Side-chain swaps in a nanobody against a bacterial DUF4160 protein

The starting design is a 116-residue nanobody (VHH) whose binding loops and framework lie against a bacterial DUF4160 domain-containing protein. All structures and outcomes described here are computed predictions, and none comes from an experiment. Residues are numbered sequentially along each chain, not by an antibody scheme.

Target sequence, possibly one domain of the protein: MLLLPSIKVGAWRLVVIPGDHEPRHVHARYGSAEANEVVAEIAADGTVKIRRANRALSRAQVRRALELVAEYSAGLMQLWETYC

Starting nanobody: QVQLVESGGGLVQPRGSLRLSCAASGFIFSVLLTSWYRQAPGKEREMVSTINFDDGFTNYSDSVKGRFTISRDNAKNTVYLHMNSLKPEDTAVYYCNAVYPSKTPWGQGTQVTVSS

Computed backbone of the complex, before any changes:
Amino acid sequence: MLLLPSIKVGAWRLVVIPGDHEPRHVHARYGSAEANEVVAEIAADGTVKIRRANRALSRAQVRRALELVAEYSAGLMQLWETYC
Amino acid sequence: QVQLVESGGGLVQPRGSLRLSCAASGFIFSVLLTSWYRQAPGKEREMVSTINFDDGFTNYSDSVKGRFTISRDNAKNTVYLHMNSLKPEDTAVYYCNAVYPSKTPWGQGTQVTVSS
Repeated sequence: MLLLPSIKVGAWRLVVIPGDHEPRHVHARYGSAEANEVVAEIAADGTVKIRRANRALSRAQVRRALELVAEYSAGLMQLWETYC
Repeated sequence: QVQLVESGGGLVQPRGSLRLSCAASGFIFSVLLTSWYRQAPGKEREMVSTINFDDGFTNYSDSVKGRFTISRDNAKNTVYLHMNSLKPEDTAVYYCNAVYPSKTPWGQGTQVTVSS
């Protein structure tokens, strides 16, 4: 099984799926369950826009996921450019 | 400020081996991920391998799987790329890249040349 490119921050894993298509987006996954995720788009200027969030995540968790994607956007954009 | 310095490149025969080093200095805390990239003449820069700091999770490009191994020595703040079974196609400048919360510094590169 191929391992996905990602940045781990505490209980979150910010994942880029290889071969995915525009617009640029990442999967912020909480804990070990892949379904517990927020999907967010990253604009060229690093601005983050939510695409979807699993209903099992609290509002606070979704806010935290978006904050992490924004904070690490430079690294996530690098991963995207590399794998997608 | 973080500085990355690559070393270990050189001229090697086909099927030979090299170990590249990426030593970090300066404000080296909070690194999240370190990667090796390479760029051959006339080609786009491509990812070779990555290693996550927290859990040691690694990735490899298909072109190097089974031949290259990325590893980390935290005591030396150094990430290695162990390259085995080298091919002429591996000839490139190899670059180290690190991801920190708000910056992604690059090293200046080290040349690897695999003779034909």

The nanobody covers two neighboring parts of the target. One is a strand region near the N-terminus, which CDR2 engages. Here the binder's Asn52 hydrogen-bonds to the backbone of target Ser6, Asp54 and Asp55 form salt bridges with target Lys8 and Arg13 respectively, and Phe57 rests on target Leu3.

The other is the helical stretch from Glu71 to Tyr83. In CDR3, Val99 meets target Gly75, Pro101 meets Glu71 and Tyr72, and Thr104 meets Ala74. From the framework, Tyr37 hydrogen-bonds to target Thr82, Met47 lies against Thr82 and Tyr83, and Trp106 against Gln78. In CDR1, Leu32 spans both parts by touching target Ile7 and Tyr72, while Leu33 touches target Leu79.

Each mutant is built on the best design so far, called the current lead, and is compared with it.

1. D55S, in CDR2, decreases predicted affinity. The binder's Asp55 lies against target Lys8 and pairs its negative charge with Arg13. Serine is shorter and neutral, so it cannot form that salt bridge, and the mutant cannot be placed on the target with confidence. The lost charge pair is a likely cause. The starting design remains the current lead.

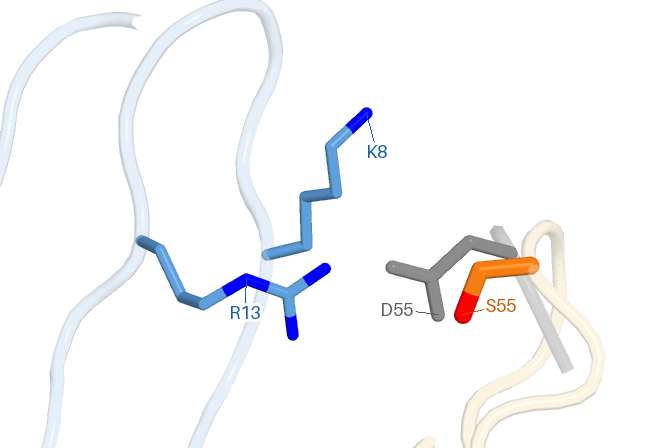
D55S overlaid on the earlier design's pose, with the old side chain in gray, the new one in orange, and target Lys8 and Arg13 in blue. Each close-up shows one of several predicted models, with close polar atoms joined by dashes; some don't hold up in repeat predictions, and the text doesn't count them.

2. With N59A, also in CDR2, predicted affinity decreases. The binder's Asn59 only grazes target Leu3, Leu4, Pro5 and Tyr83, yet trimming it to alanine leaves the binding pose uncertain. Such light contacts do not explain the loss. Asn59 stays.

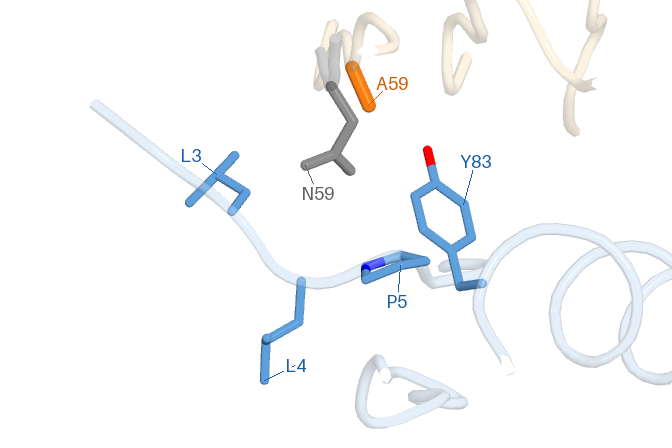
N59A beside target Leu3, Leu4, Pro5 and Tyr83.

3. The triple mutant L32M/L33V/N52G, spanning CDR1 and CDR2, shows a decrease in predicted affinity. It replaces both leucines that touch the target's Ile7, Tyr72 and Leu79, and it removes the side chain of Asn52, the residue bonded to the backbone of target Ser6. No reliable pose emerges. Altered packing, a lost hydrogen bond or the added flexibility of glycine could each contribute, and this mutant cannot separate them. All three swaps are dropped.

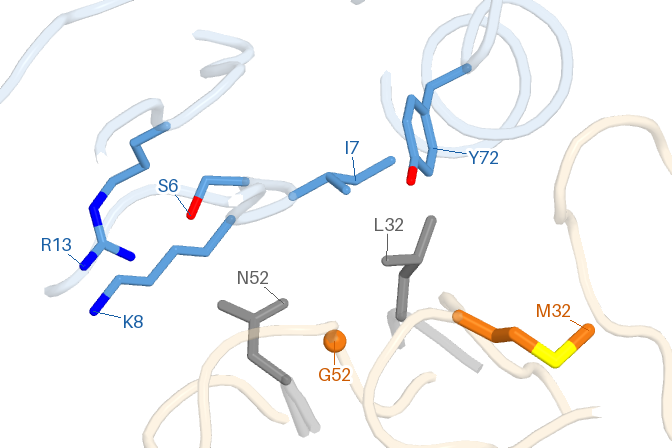
The L32M and N52G swaps with target Ser6, Ile7, Lys8, Arg13 and Tyr72.

4. L32V, in CDR1, increases predicted affinity. Valine is one carbon smaller than leucine but keeps the contacts with target Ile7 and Tyr72, and the binder's Asn52 now reaches Ile7 as well. A compact hydrophobic side chain may be enough for this spot while letting CDR2 settle closer to the strand. This mutant becomes the current lead.

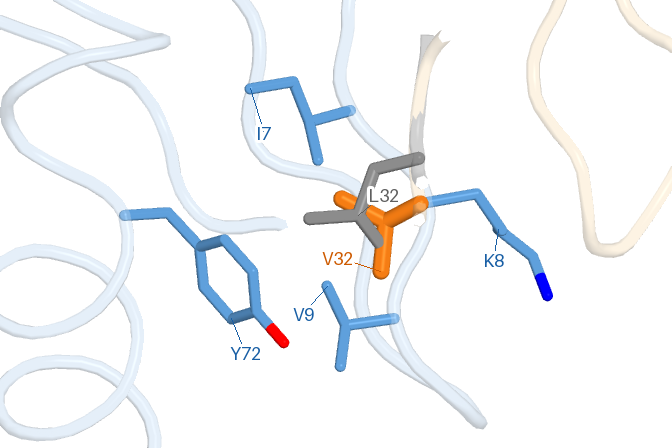
L32V among target Ile7, Lys8, Val9 and Tyr72.

5. L33I, at the next CDR1 position, brings a large decrease in predicted affinity. In the current lead, Leu33 rests against target Ile7, whereas the mutant has no dependable pose. Isoleucine is the same size as leucine but branches at the beta carbon, right beside the backbone. That points to shape as the problem, since the side chain is still hydrophobic. Leu33 is kept.

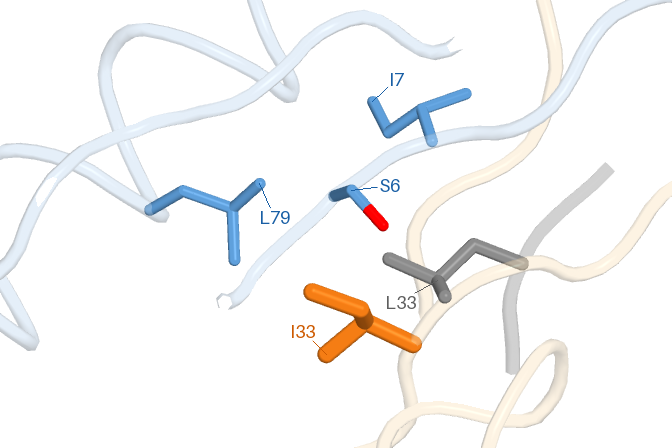
L33I with target Ser6, Ile7 and Leu79.

6. L33M leaves predicted affinity about the same. Methionine takes over leucine's contact with target Ile7, although the binder's Val32 loses its own contact with that residue. Like leucine, methionine is hydrophobic and has no beta branch, which may be why it fits here. It offers no clear gain, so the current lead is unchanged.

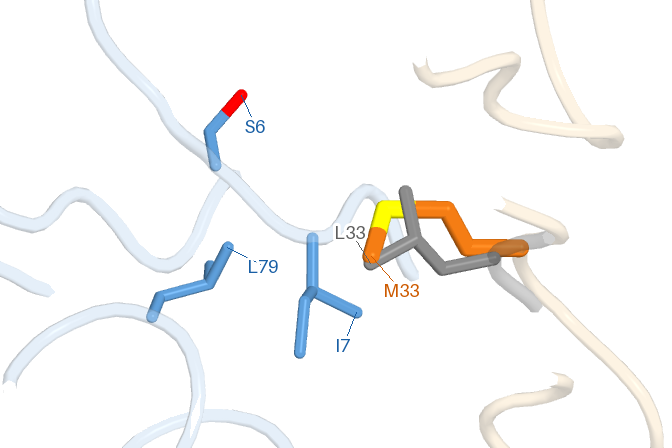
L33M with target Ser6, Ile7 and Leu79.

7. Predicted affinity decreases sharply with N52M in CDR2. In the current lead, Asn52 hydrogen-bonds to the backbone of target Ser6 and Lys8 and nestles against Ile7 and Lys8. Methionine is longer and has no amide to satisfy those backbone groups, and the mutant's placement becomes uncertain. The exposed edge of a strand often calls for a polar partner, and that appears to hold here. The swap is discarded.

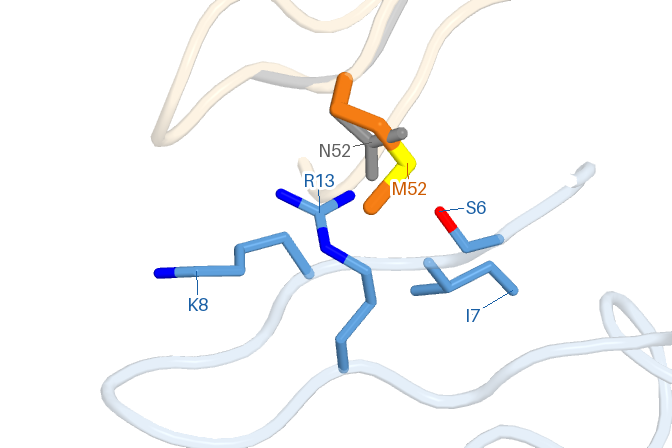
N52M superimposed on the earlier design's pose, near target Ser6, Ile7, Lys8 and Arg13.

8. D55E causes a large decrease in predicted affinity. The binder's Asp55 forms a salt bridge with target Arg13, and glutamate carries the same charge one methylene farther out. Even so, the mutant yields no trustworthy pose. Taken with D55S, this suggests that the position needs both the charge and the short reach of aspartate, which stays in place.

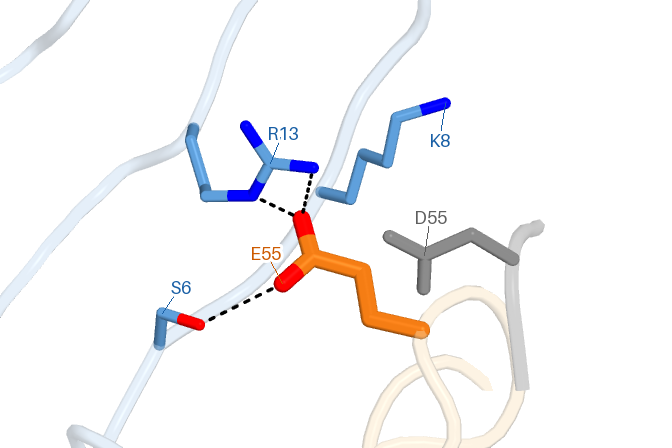
D55E with target Ser6, Lys8 and Arg13.

9. For F57W/N59Y/T104I, with two swaps in CDR2 and one in CDR3, predicted affinity decreases steeply. In the current lead, Phe57 lies against target Leu3 and Arg13, and Asn59 skims the segment from Leu3 to Ser6 as well as Tyr83. Thr104 touches target Ala74 and Gln78 and hydrogen-bonds to the latter. The mutant adds aromatic bulk at two nearby positions and removes the threonine hydroxyl, and its pose is unresolved. Crowding and lost hydrogen bonding are both plausible, but no single swap can be blamed. None is kept.

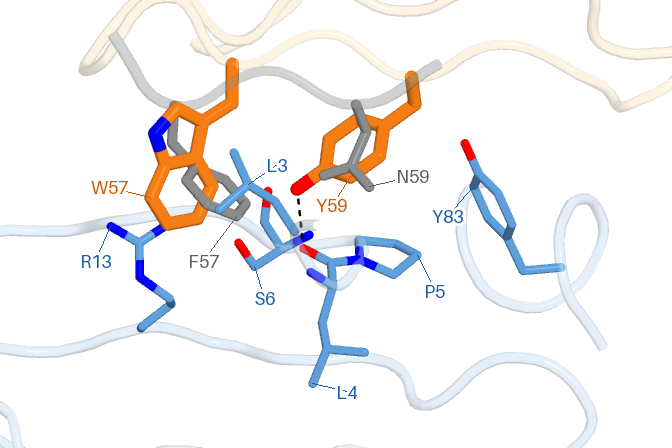
The F57W and N59Y swaps with target Leu3, Leu4, Pro5, Ser6, Arg13 and Tyr83.

10. V99I, in CDR3, increases predicted affinity. The binder's Val99 contacts target Gly75, where the lack of a side chain leaves room on the helix surface. Isoleucine keeps that contact and extends to target Ile7 and Leu79. Elsewhere, Asn52 loses its contact with target Ile7 and its hydrogen bond to the Lys8 backbone, and Asp54 no longer presses against Lys8. Fuller hydrophobic packing between strand and helix seems to outweigh these losses. The current lead now carries L32V/V99I.

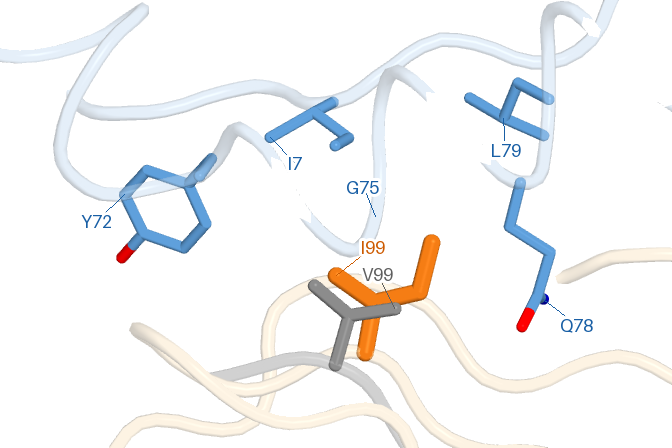
V99I among target Ile7, Tyr72, Gly75, Gln78 and Leu79.

11. When L33I is made on this new background, predicted affinity decreases greatly. The binder's Leu33 now leans on target Leu79, and replacing it again leaves no convincing pose. The penalty appears whether leucine's partner is Ile7 or Leu79, which fits a problem with beta branching at this CDR1 position. The current lead stands.

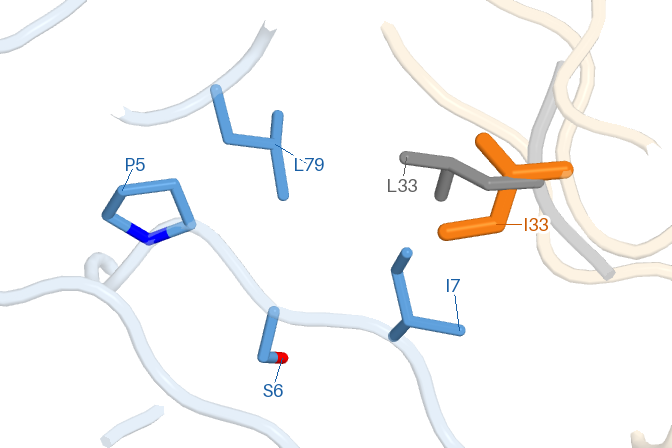
L33I with target Pro5, Ser6, Ile7 and Leu79.

12. N52M, repeated with Ile99 in place, produces a large decrease in predicted affinity. The role of Asn52 has narrowed to its hydrogen bond with the backbone of target Ser6, yet the methionine mutant still cannot be positioned reliably. That bond, or the limited space around it, seems important even without the other contacts. Asn52 is retained.

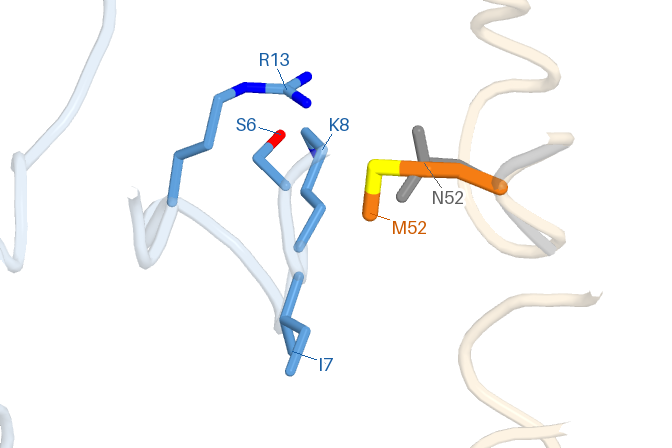
N52M laid over the earlier design's pose, near target Ser6, Ile7, Lys8 and Arg13.

13. N59I decreases predicted affinity by a wide margin. The binder's Asn59 brushes target Leu3, Leu4 and Pro5, whereas isoleucine settles against target Tyr83. Placing a hydrophobic side chain beside an aromatic ring looks reasonable, so the contacts do not account for the drop. A new contact does not by itself make a better design, and the current lead is unchanged.

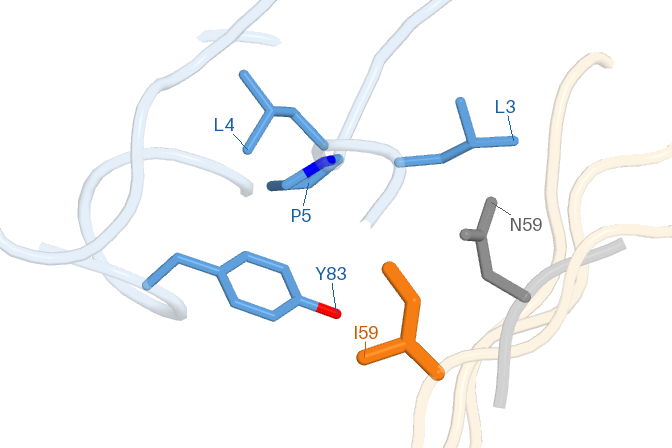
N59I with target Leu3, Leu4, Pro5 and Tyr83.

14. With Y100V, in CDR3, predicted affinity increases. Both the tyrosine and the valine make only glancing contact with target Tyr72. The differences appear elsewhere: the binder's Asp54 regains its contact with target Lys8, and Thr104 comes up against target Gln78. The benefit is probably indirect, perhaps because a smaller residue changes how the loop sits. The current lead becomes L32V/V99I/Y100V.

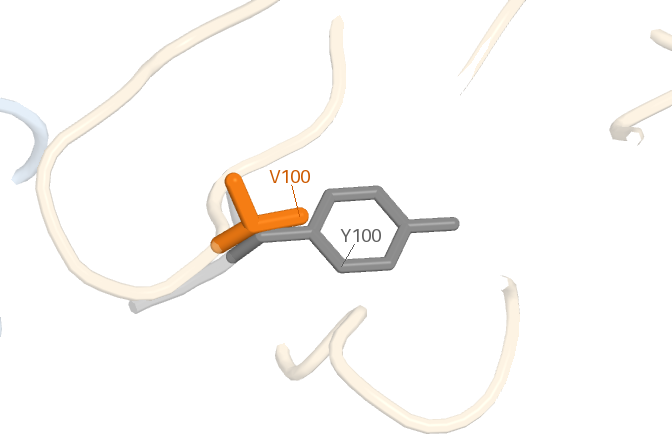
Y100V, with no target residue close enough to be drawn.

15. L33I, made in the presence of Val100, decreases predicted affinity. Here the binder's Leu33 only skims target Ser6, and isoleucine skims Ser6 and Ile7. The mutant also gains a hydrogen bond from Asn59 to target Tyr83, so the contacts do not explain the loss. It is milder than on the earlier backgrounds but runs the same way, hinting that position 33 helps shape the nanobody's own loop. Leucine stays.

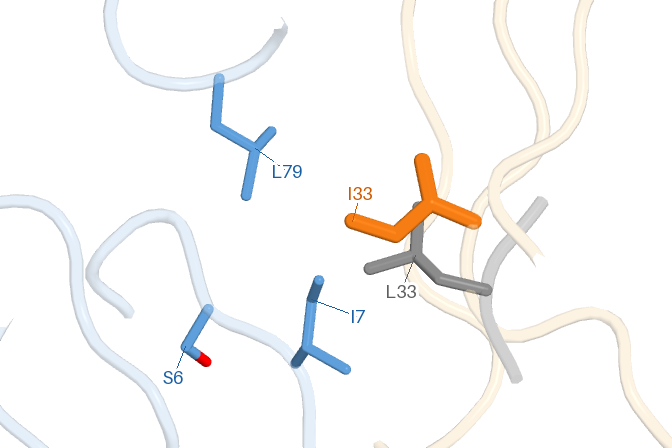
L33I with target Ser6, Ile7 and Leu79.

16. D54V/D55T/I99L, across CDR2 and CDR3, leads to a large decrease in predicted affinity. The binder's Asp54 and Asp55 both lie against target Lys8 and form salt bridges with Lys8 and Arg13 respectively. Valine and threonine remove both charges, while leucine reshapes the side chain that fits against target Ile7, Gly75 and Leu79. The resulting pose is too uncertain to read. Losing Asp55 is a reasonable suspect given the earlier single swaps, but the three effects cannot be separated. The mutant is set aside.

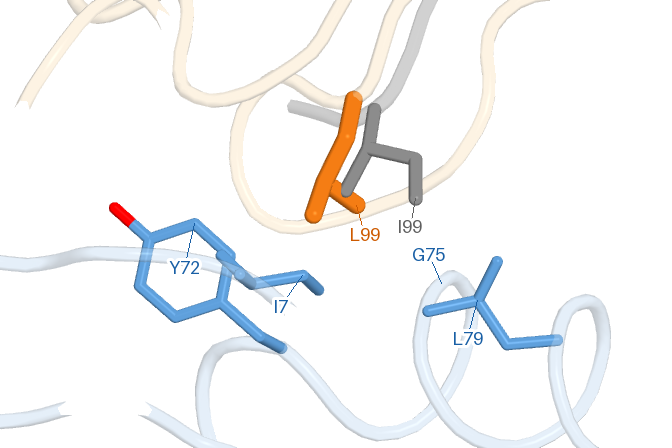
The I99L swap overlaid on the earlier design's pose, with target Ile7, Tyr72, Gly75 and Leu79.

17. Predicted affinity increases with D54E/N59I/S102G, which changes CDR2 and CDR3. The binder's Glu54 stays against target Lys8, though without the salt bridge that aspartate made. Ile59 gives up asparagine's hydrogen bond to the backbone of target Leu3 and lies against Leu4 and Pro5. Gly102 keeps serine's backbone-to-backbone hydrogen bond with target Glu71, which needs no side chain. N59I alone was strongly unfavorable on an earlier background, where it met Tyr83, so its effect may depend on the surrounding residues and on where it lands. The gain belongs to the three swaps as a set, and all are carried forward.

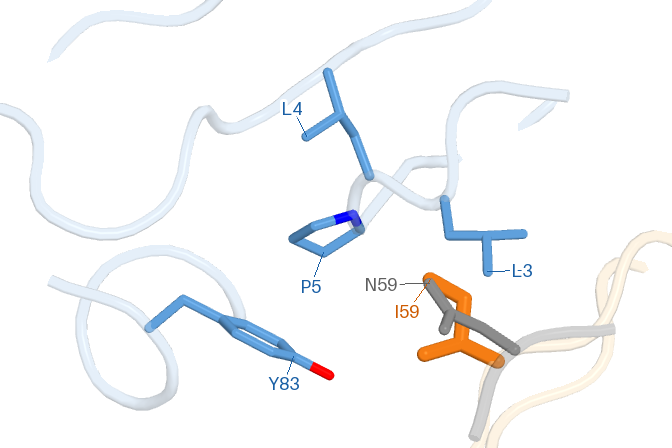
The N59I swap with target Leu3, Leu4, Pro5 and Tyr83.

The best design overall is mutant 17, which carries L32V/D54E/N59I/V99I/Y100V/S102G. Its predicted affinity is far higher than that of the starting design, and its interface is modelled with confidence.

Final nanobody: QVQLVESGGGLVQPRGSLRLSCAASGFIFSVVLTSWYRQAPGKEREMVSTINFEDGFTIYSDSVKGRFTISRDNAKNTVYLHMNSLKPEDTAVYYCNAIVPGKTPWGQGTQVTVSS

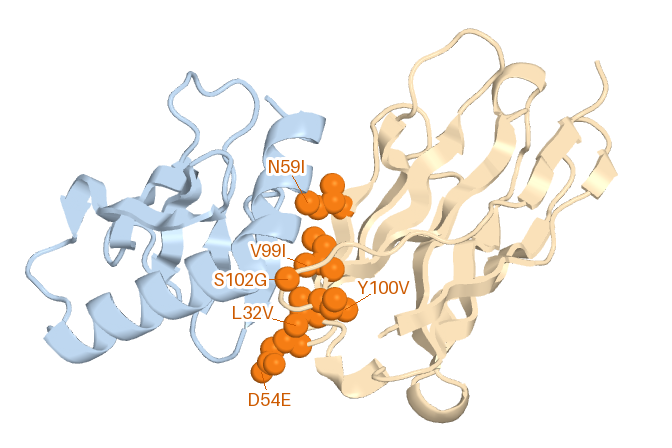
The whole final complex, with the target in pale blue, the nanobody in pale orange, and the side chains that differ from the start as orange spheres.

Along the target's strand region, the predictions favor short, precisely placed polar side chains. The binder's Asn52 bonds to the backbone of target Ser6 and Lys8, and Asp55 pairs with Arg13. Position 54, beside target Lys8, is acidic in every lead, although the final design has no salt bridge there. Phe57 covers target Leu3 and Arg13, while Ile59 against Leu4 and Pro5 is supported only in combination with its companion swaps.

Between strand and helix, the predictions favor hydrophobic side chains of the proper size: valine at binder position 32 for target Ile7 and Tyr72, and isoleucine at 99 for Ile7 and Gly75. Just outside the main contacts, position 33 suits leucine or methionine, and position 100 does better with valine than with tyrosine.

Along the helix, the binder's Pro101 and the backbone of Gly102 hold target Glu71, with the proline also touching Tyr72. Thr104 rests on target Ala74 and joins Asn97 in hydrogen-bonding to Gln78, while framework Tyr37 and Met47 cover target Thr82 and Tyr83. None of these binder residues was changed on its own, so their importance is inferred from the modelled structure.

The predictions argue against beta branching at binder position 33, replacing the amide at 52 with a long hydrophobic chain, neutralizing or lengthening Asp55, and swapping Asn59 alone for alanine or isoleucine.